Mutational analysis of a minibinder against a CoA-binding domain-containing protein

The target was a CoA-binding domain-containing protein with the sequence: MEETRPIDGLTDEDIREILTRYKKIALVGASPKPERDANIVMKYLLEHGYDVYPVNPKYEEVLGRKCYPSVLDIPDKIEVVDLFVKPKLTMEYVEQAIKKGAKVVWFQYNTYNREASKKADEAGLIIVANRCMMREHERLLGEK

The starting minibinder had the sequence: GEYAERYSHSPPGQLELLKDPDYLREMLAYAEDFYREAEADPSYSERLRRIARLYYEFYRDELERALQ

Predicted structure:
């Protein structure tokens, strides 16, 4: 099985710091369907001490938690915006991440958008790209 | 692990797309354009130039692998 590789140029220490420092996650593209990657990753993150706020205009609830139509609607600070939507949809959520004061935009597999990434970079956000939060947590922090 | 395999078997997962030369040619064309833009435009940070290069190298390598 071919392994994917990151495109963000971050080190393992950078990723470890992000995963230990930032606990408030907006998970964009959340789904109640258990076979979807967004559901699997959300469940994993909740089980490992993250405050996960699902975002998807299609749903009112995911995994027993209120699901928000946007990152801006979340009534808490958000530190990481974790993207599970097609590349063309990410710009809108990156703009929301910037307005929300997020520190990190995390492009999950097959979600990278170069224009959205440029906007995030110009605003000073950390860009994680072509990585999965669950897999990186397993790899770098597997006993926490 | 188990989660990685679900990604590869989701419709259509990243690993399945990495076997399709037509998809990879399209992605490589976008990656090359991104790389050239990042090198030429002074508004790009060094961090973004690195991302653009890695993005290009990723799809270049995956296309070469798929054609073997």
């Amino acid at each position: 099985m071919e392994e994917t590789r990151p495109i963000d140029g971050l080190t393992d220490e950078d990723i470890r710091e992000i995963l230990t420092r930032y606990k408030k996650i907006a998970l964009v593209g959340a789904s109640p369907k258990p076979e979807r990657d967004a559901n699997i990753v959300m469940k994993y993150l909740l089980e490992h001490g993250y405050d996960v706020y699902p975002v998807n205009p299609k749903y009112e609830e995911v995994l027993g938690r209120k699901c928000y139509p946007s990152v801006l609607d979340i009534p808490d600070k958000i530190e990481v915006v974790d993207l599970f939507v097609k590349p063309k949809l990410t710009m809108e959520y990156v703009e929301q991440a910037i307005k929300k004061g997020a520190k990190v935009v995390w492009f999950q597999y097959n979600t990278y958008n170069r224009e959205a990434s440029k906007k995030a970079d110009e605003a000073g956000l950390i860009i994680v790209a072509n990585r999965c939060m669950m897999r990186e947590h397993e790899r770098l922090l597997g006993e926490k | 692990g188990e989660y990685a395999e679900r990604y590869s078997h989701s419709p259509p997962g990243q690993l399945e797309l990495l076997k399709d030369p037509d998809y990879l040619r399209e992605m490589l064309a976008y990656a090359e354009d991104f790389y050239r833009e990042a090198e030429a435009d002074p508004s790009y940070s060094e961090r973004l130039r690195r991302i653009a290069r890695l993005y290009y190298e990723f799809y270049r390598d995956e296309l070469e692998r798929a054609l073997q």

All structures, and all gains, losses and neutral effects described here, were computed rather than measured.

The first mutant carried Y30D, in binder helix 3, where Tyr30 made a backbone hydrogen bond with target Arg114. With this modification, predicted affinity rose. Asp30 formed a salt bridge with Arg114, while binder Asp33 lost its own, suggesting that position 30 was a good place for a negative charge. This mutant became the running best.

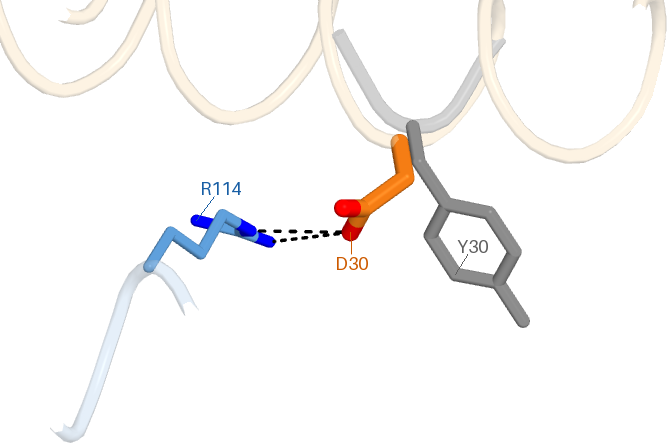
Y30D beside target Arg114, with the old side chain in gray, the new one in orange and the target in blue. Each close-up shows one of several predicted models, with close polar atoms joined by dashes; some don't hold up in repeat predictions, and the text doesn't count them.

Y3S and E16K replaced binder Tyr3, which lay against target Tyr44 and Met134, and binder Glu16, which had no stable partner. Introduced into the running best, they produced no net change in predicted binding and were not kept. The binder shifted, Ser3 only grazed target Lys58, and Lys16 stayed free, so the Tyr3 packing appeared dispensable.

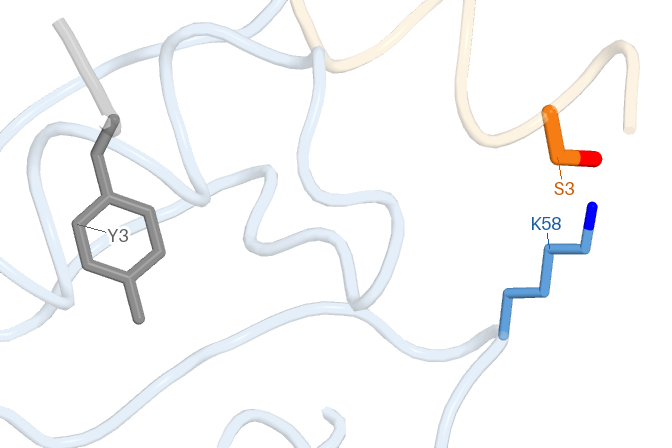
Y3S with target Lys58, the old binder overlaid on the new pose.

Y3E removed the same ring, while P11E changed a helix 2 proline that lacked steady target contact. The pair seemed to leave modelled affinity where it was, and the running best stood. In a shifted pose, Glu11 met target Tyr109 and made a backbone hydrogen bond with target Asp37, whose like charge may have offset any benefit.

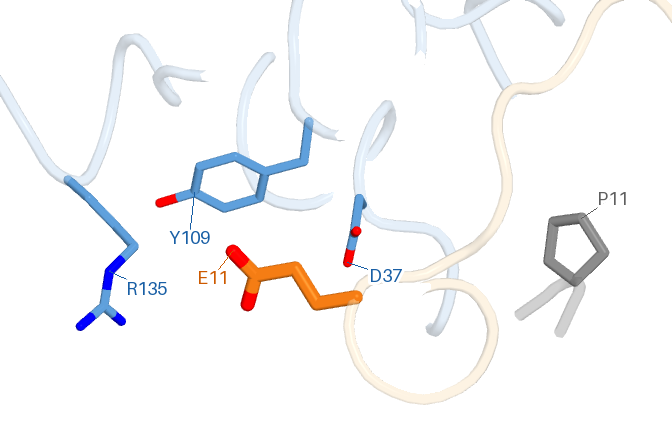
P11E with target Asp37, Tyr109 and Arg135, the old binder overlaid on the new pose.

Y3T was paired with A4S, at a helix 1 alanine that touched target Arg135 and shared a backbone hydrogen bond with it. Predicted engagement with the target remained steady, and neither mutation was retained. Neither new residue held a lasting contact, again suggesting that this end of the binder contributed little.

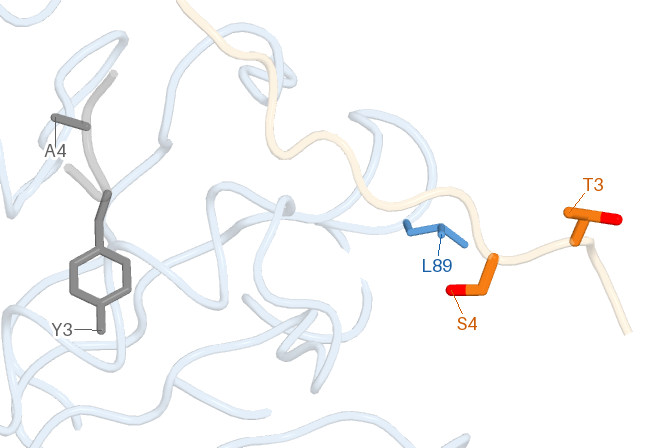
Y3T and A4S with target Leu89, the old binder overlaid on the new pose.

Q14L, L15F, D33T and I51V came together. Binder Gln14 had hydrogen-bonded to target Thr4 and Asn130, Leu15 touched target Glu3, Asp33 grazed target Arg114, and Ile51 sat against target Asp8, Tyr112 and Ile127. The complex was predicted to be looser than with the running best, and the mutant was dropped. Leu14 met target Tyr109 but lost both hydrogen bonds, the shorter Val51 no longer reached Ile127, and binder Arg47 lost its salt bridge to target Asp121. Any of these losses could have contributed.

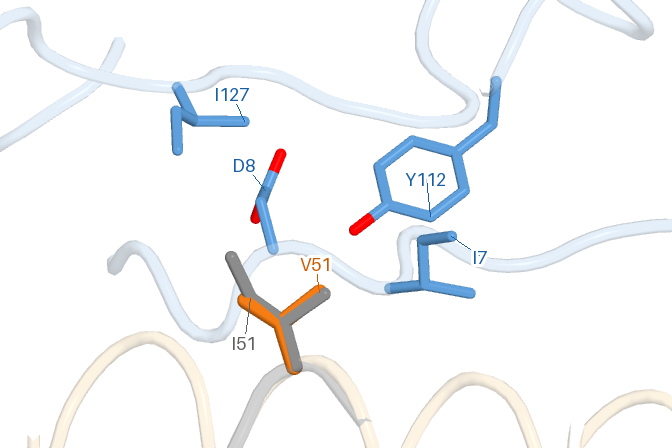
I51V with target Ile7, Asp8, Tyr112 and Ile127.

H9F and Q14Y replaced a binder loop histidine with no steady contact and the hydrogen-bonding Gln14. Predicted affinity went up, and both were carried forward. Phe9 lay against target Cys132, Met134 and Arg135, and Tyr14 against target Thr4, Tyr109 and Asn110, while binder Tyr23 gained a hydrogen bond to that asparagine. The surface covered by the two rings probably outweighed the lost glutamine hydrogen bonds.

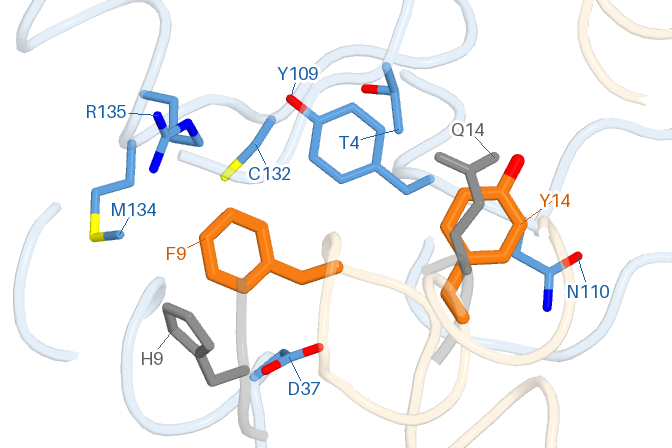
H9F and Q14Y with target Thr4, Tyr109, Asn110, Cys132, Met134 and Arg135, the old binder overlaid on the new pose.

R47E and I51L altered helix 4, where Arg47 now only brushed target Leu10 and Asp121, and Ile51 met target Asp8, Tyr112 and Ile127. With the binder so modified, computed affinity fell, and the pair was discarded. Glu47 had no stable contact, while Leu51 kept the isoleucine's partners and added target Ile7. An acid near Asp121 or the altered branching at position 51 may have been unfavorable.

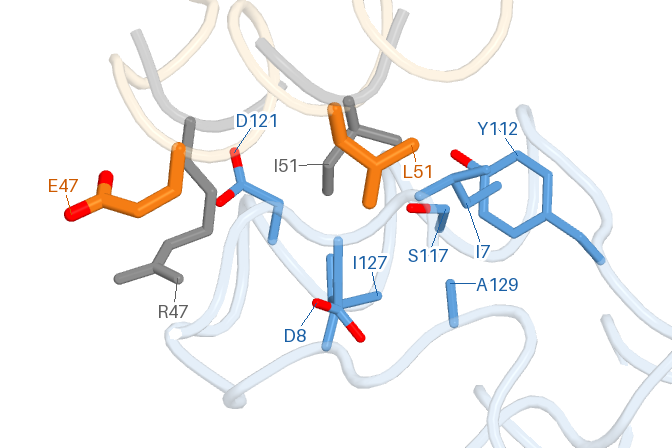
I51L and R47E with target Ile7, Asp8, Tyr112, Asp121 and Ile127.

F34D replaced a helix 3 ring that rested on target Tyr112 and Arg114. Introduced alone, it produced a large loss in predicted binding and was not kept. Asp34 formed a salt bridge with Arg114, but binder Asp30 lost its own and the pose moved. Charge pairing apparently could not substitute for nonpolar bulk here.

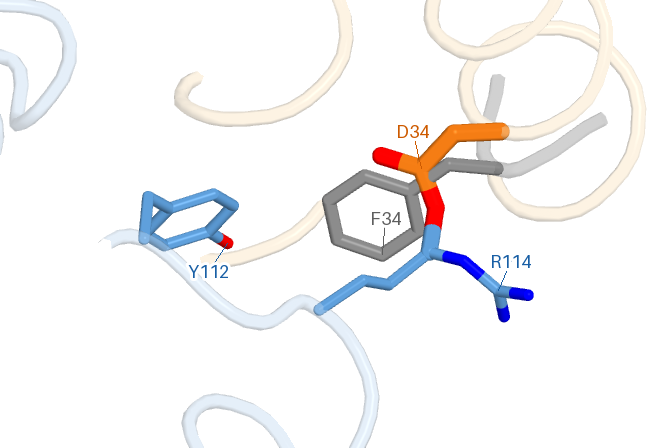
F34D with target Tyr112 and Arg114.

F58D made the same exchange in helix 4, where Phe58 covered target Arg5 and Ile7. It appeared to leave modelled affinity far lower and was set aside. In the shifted complex, Asp58 scarcely reached target Arg5 and Asn130. The short, charged side chain was probably a poor cover for Ile7 and the aliphatic stem of Arg5.

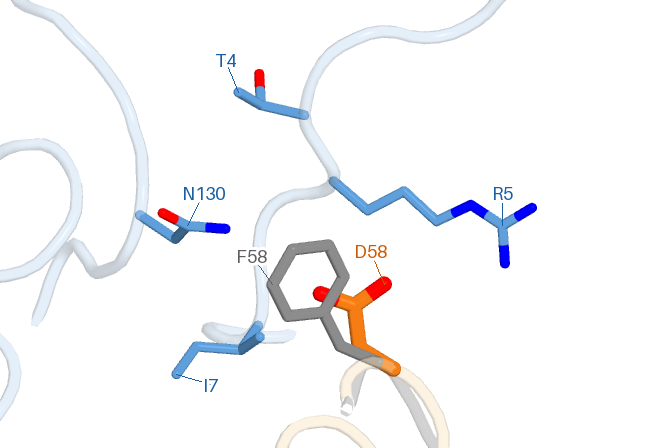
F58D with target Thr4, Arg5, Ile7 and Asn130.

Y44A and L54E changed binder Tyr44, a loop residue against target Lys118, and binder Leu54, against target Ile7. Predicted engagement faded sharply, and the mutant was dropped. Ala44 lost the lysine contact, while Glu54 still touched Ile7 and hydrogen-bonded to the backbone of target Gly9. The missing ring or a charge beside nonpolar Ile7 could have been responsible.

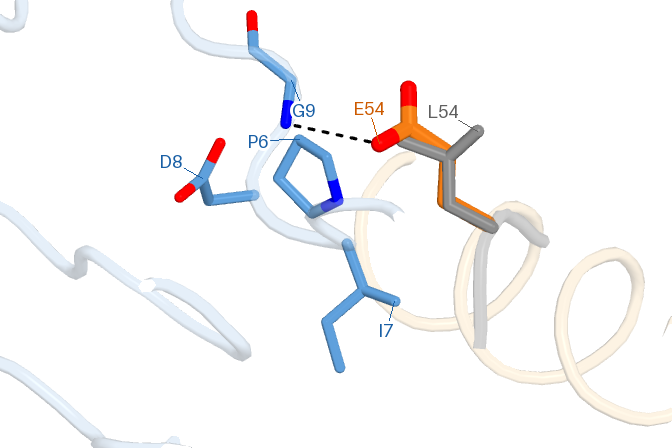
L54E with target Pro6, Ile7, Asp8 and Gly9.

D33E lengthened a binder acid that only grazed target Arg114, and F58Y added a hydroxyl to the ring on target Arg5 and Ile7. The complex was predicted to be tighter than with the running best, which it replaced. Glu33 lay along Arg114 and formed a salt bridge, and Tyr58 kept both partners. The glutamate's longer reach was a plausible cause, although neither mutation was tested alone.

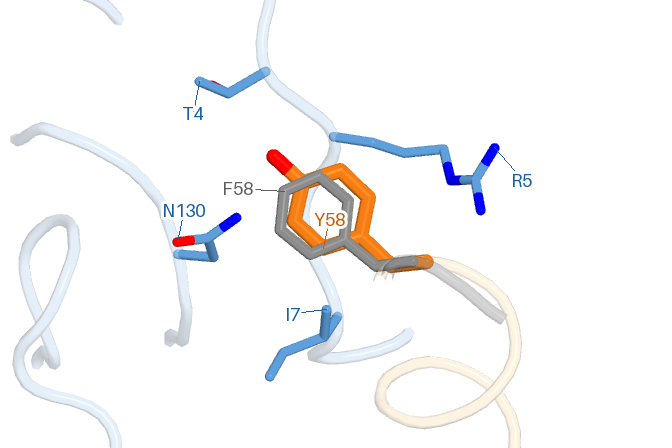
F58Y with target Thr4, Arg5, Ile7 and Asn130.

L48A shortened a helix 4 leucine lying against target Lys118 and Asp121, and Y58F took the hydroxyl off again. Predicted affinity went down steeply, and neither was kept. Ala48 made only glancing contact with Asp121, whereas Phe58 still covered target Arg5 and Ile7. This pointed to lost leucine packing, without excluding a role for the hydroxyl.

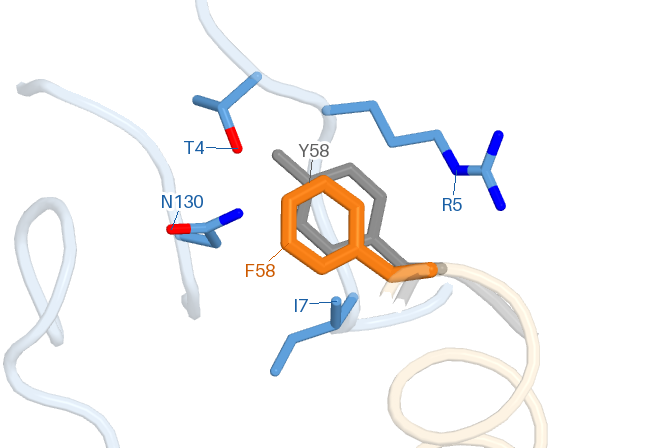
Y58F with target Thr4, Arg5, Ile7 and Asn130.

L48H changed the same leucine, and D61W replaced a binder acid paired with target Arg5. With these modifications, expected affinity fell greatly, and the mutant was discarded. His48 hydrogen-bonded to target Tyr112 and Ser117, and Trp61 lay against target Glu3 and Arg5. These contacts presumably failed to repay the lost salt bridge or the cost of burying a polar ring.

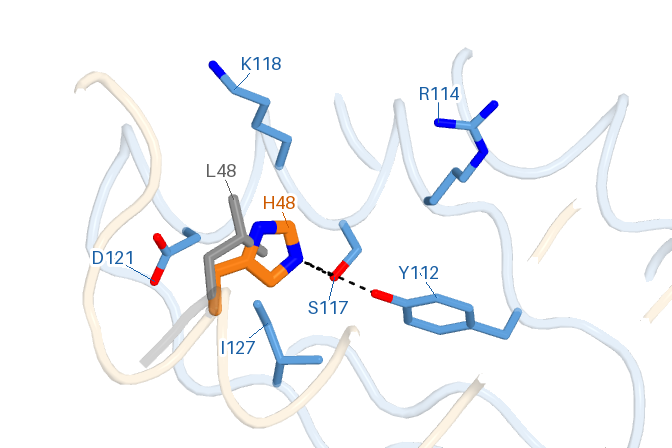
L48H with target Tyr112, Ser117, Lys118 and Asp121.

E2D, D30F, L48A and Y58K altered the binder's unengaged Glu2, the Asp30 bridge to target Arg114, the Leu48 packing on target Lys118 and Asp121, and the ring over target Arg5 and Ile7. Together they produced a large loss in predicted binding and were rejected. The binder could not be placed reliably, so no contacts were available to explain the result.

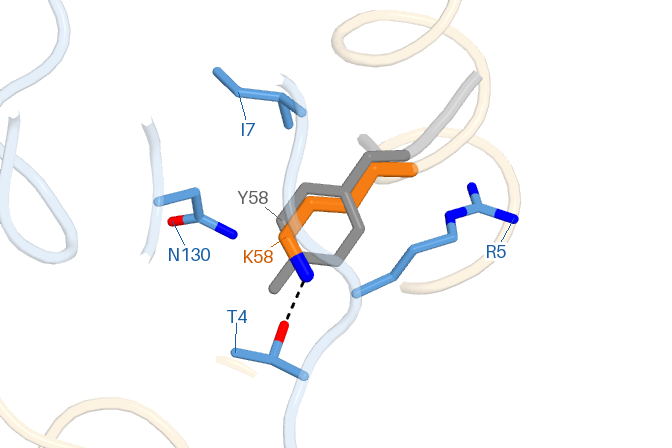
Y58K with target Thr4, Arg5, Ile7 and Asn130.

Y3S, Y14F, D30E and Y58F changed three binder tyrosines and the Asp30 bridge. Tyr3 had contacted target Tyr44 and Glu47, Tyr14 now hydrogen-bonded to target Asn130, and Tyr58 covered target Arg5 and Ile7. The set seemed to leave computed affinity much lower and was not retained. Both phenylalanines preserved their packing, but the Asn130 bond vanished, Ser3 was unengaged, and Glu30 hardly touched target Arg114. The hydroxyls or the length of the acid may therefore have mattered.

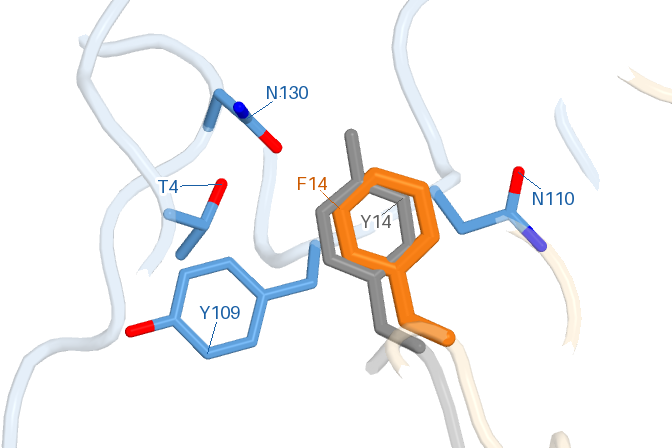
Y14F with target Thr4, Tyr109, Asn110 and Asn130.

P11K, Y44F, L54N and D61E were combined. On the binder, Pro11 had no steady partner, Tyr44 touched target Lys118, Leu54 touched target Ile7, and Asp61 paired with target Arg5. Predicted engagement intensified, and all four were carried forward. Lys11 lay against target Thr4, Tyr109 and Arg135, despite the arginine's like charge, and Asn54 added a hydrogen bond to the Ile7 backbone. Phe44 and Glu61 preserved the earlier interactions, while in the shifted pose binder Phe9 gained target Phe84, Val85 and Lys86. The broader interface may explain the gain, which could not be assigned to one mutation.

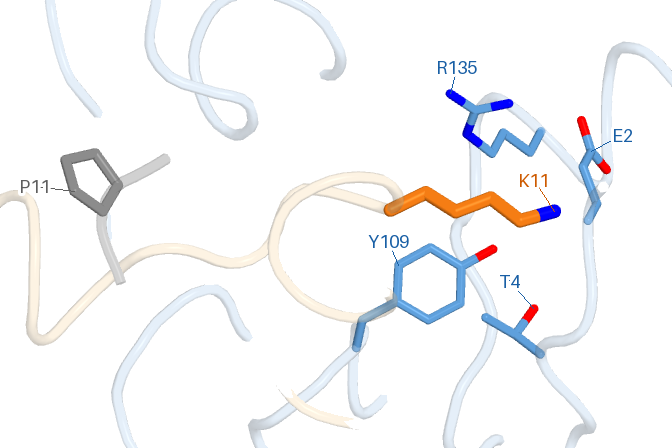
P11K with target Glu2, Thr4, Tyr109 and Arg135, the old binder overlaid on the new pose.

L17D, Y55I, E57I and E61L replaced binder Leu17, on target Asn110; Tyr55, on target Ile7, Tyr112 and Arg114; and two glutamates, one near target Arg5 and one paired with it. The complex was predicted to be far looser than with the running best, and the mutant was dropped. Asp17 and Ile57 held no stable contacts, Ile55 kept only Ile7, and Leu61 could not form the salt bridge. Lost packing and lost charge pairing may both have contributed.

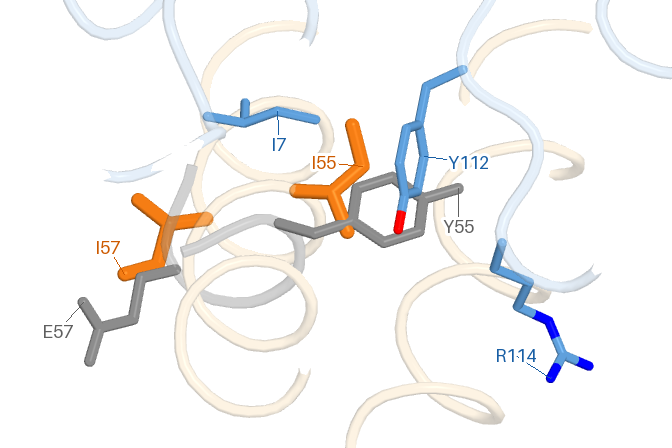
Y55I and E57I with target Ile7, Tyr112 and Arg114.

The best design overall carried H9F, P11K, Q14Y, Y30D, D33E, Y44F, L54N, F58Y and D61E. It had a confidently modelled interface and was predicted to bind far better than the starting design. Its sequence was: GEYAERYSFSKPGYLELLKDPDYLREMLADAEEFYREAEADPSFSERLRRIARNYYEYYREELERALQ

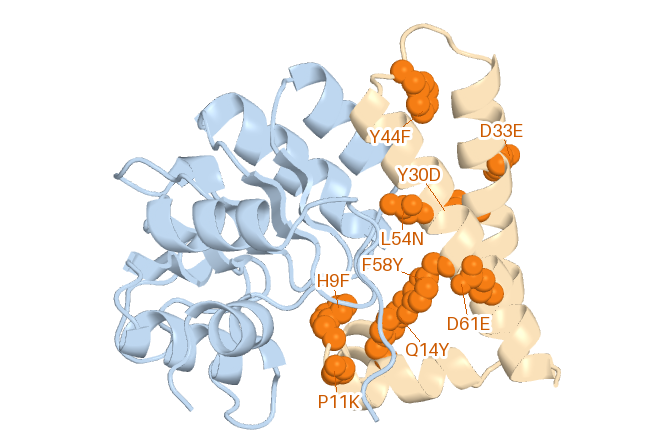
The final complex, with the target in pale blue, the binder in pale orange and side chains that differ from the start as orange spheres.

Taken together, the predictions favored a binder with bulky nonpolar contacts flanked by well-placed acids. The central packing came from binder Phe34, Leu48, Ile51, Tyr55 and a ring at position 58, spread over target Ile7, Tyr112, Ile127 and neighboring charged side chains. Target Arg114 was best served by binder Asp30, Glu33 and Glu37, and target Arg5 by an acid at position 61. The favored designs also had rings at positions 9 and 14 around target Asn110 and at 44 against target Lys118, and the best accommodated Lys11 and a neutral, polar Asn54. Binder positions 3 and 4 appeared to matter little. The clearest change to avoid was aspartate in place of the ring at 34 or 58. Replacing Leu48, Ile51 or Tyr55, removing the acid at 61, and placing glutamate at 47 or 54 were also disfavored, although these were seen only alongside other mutations.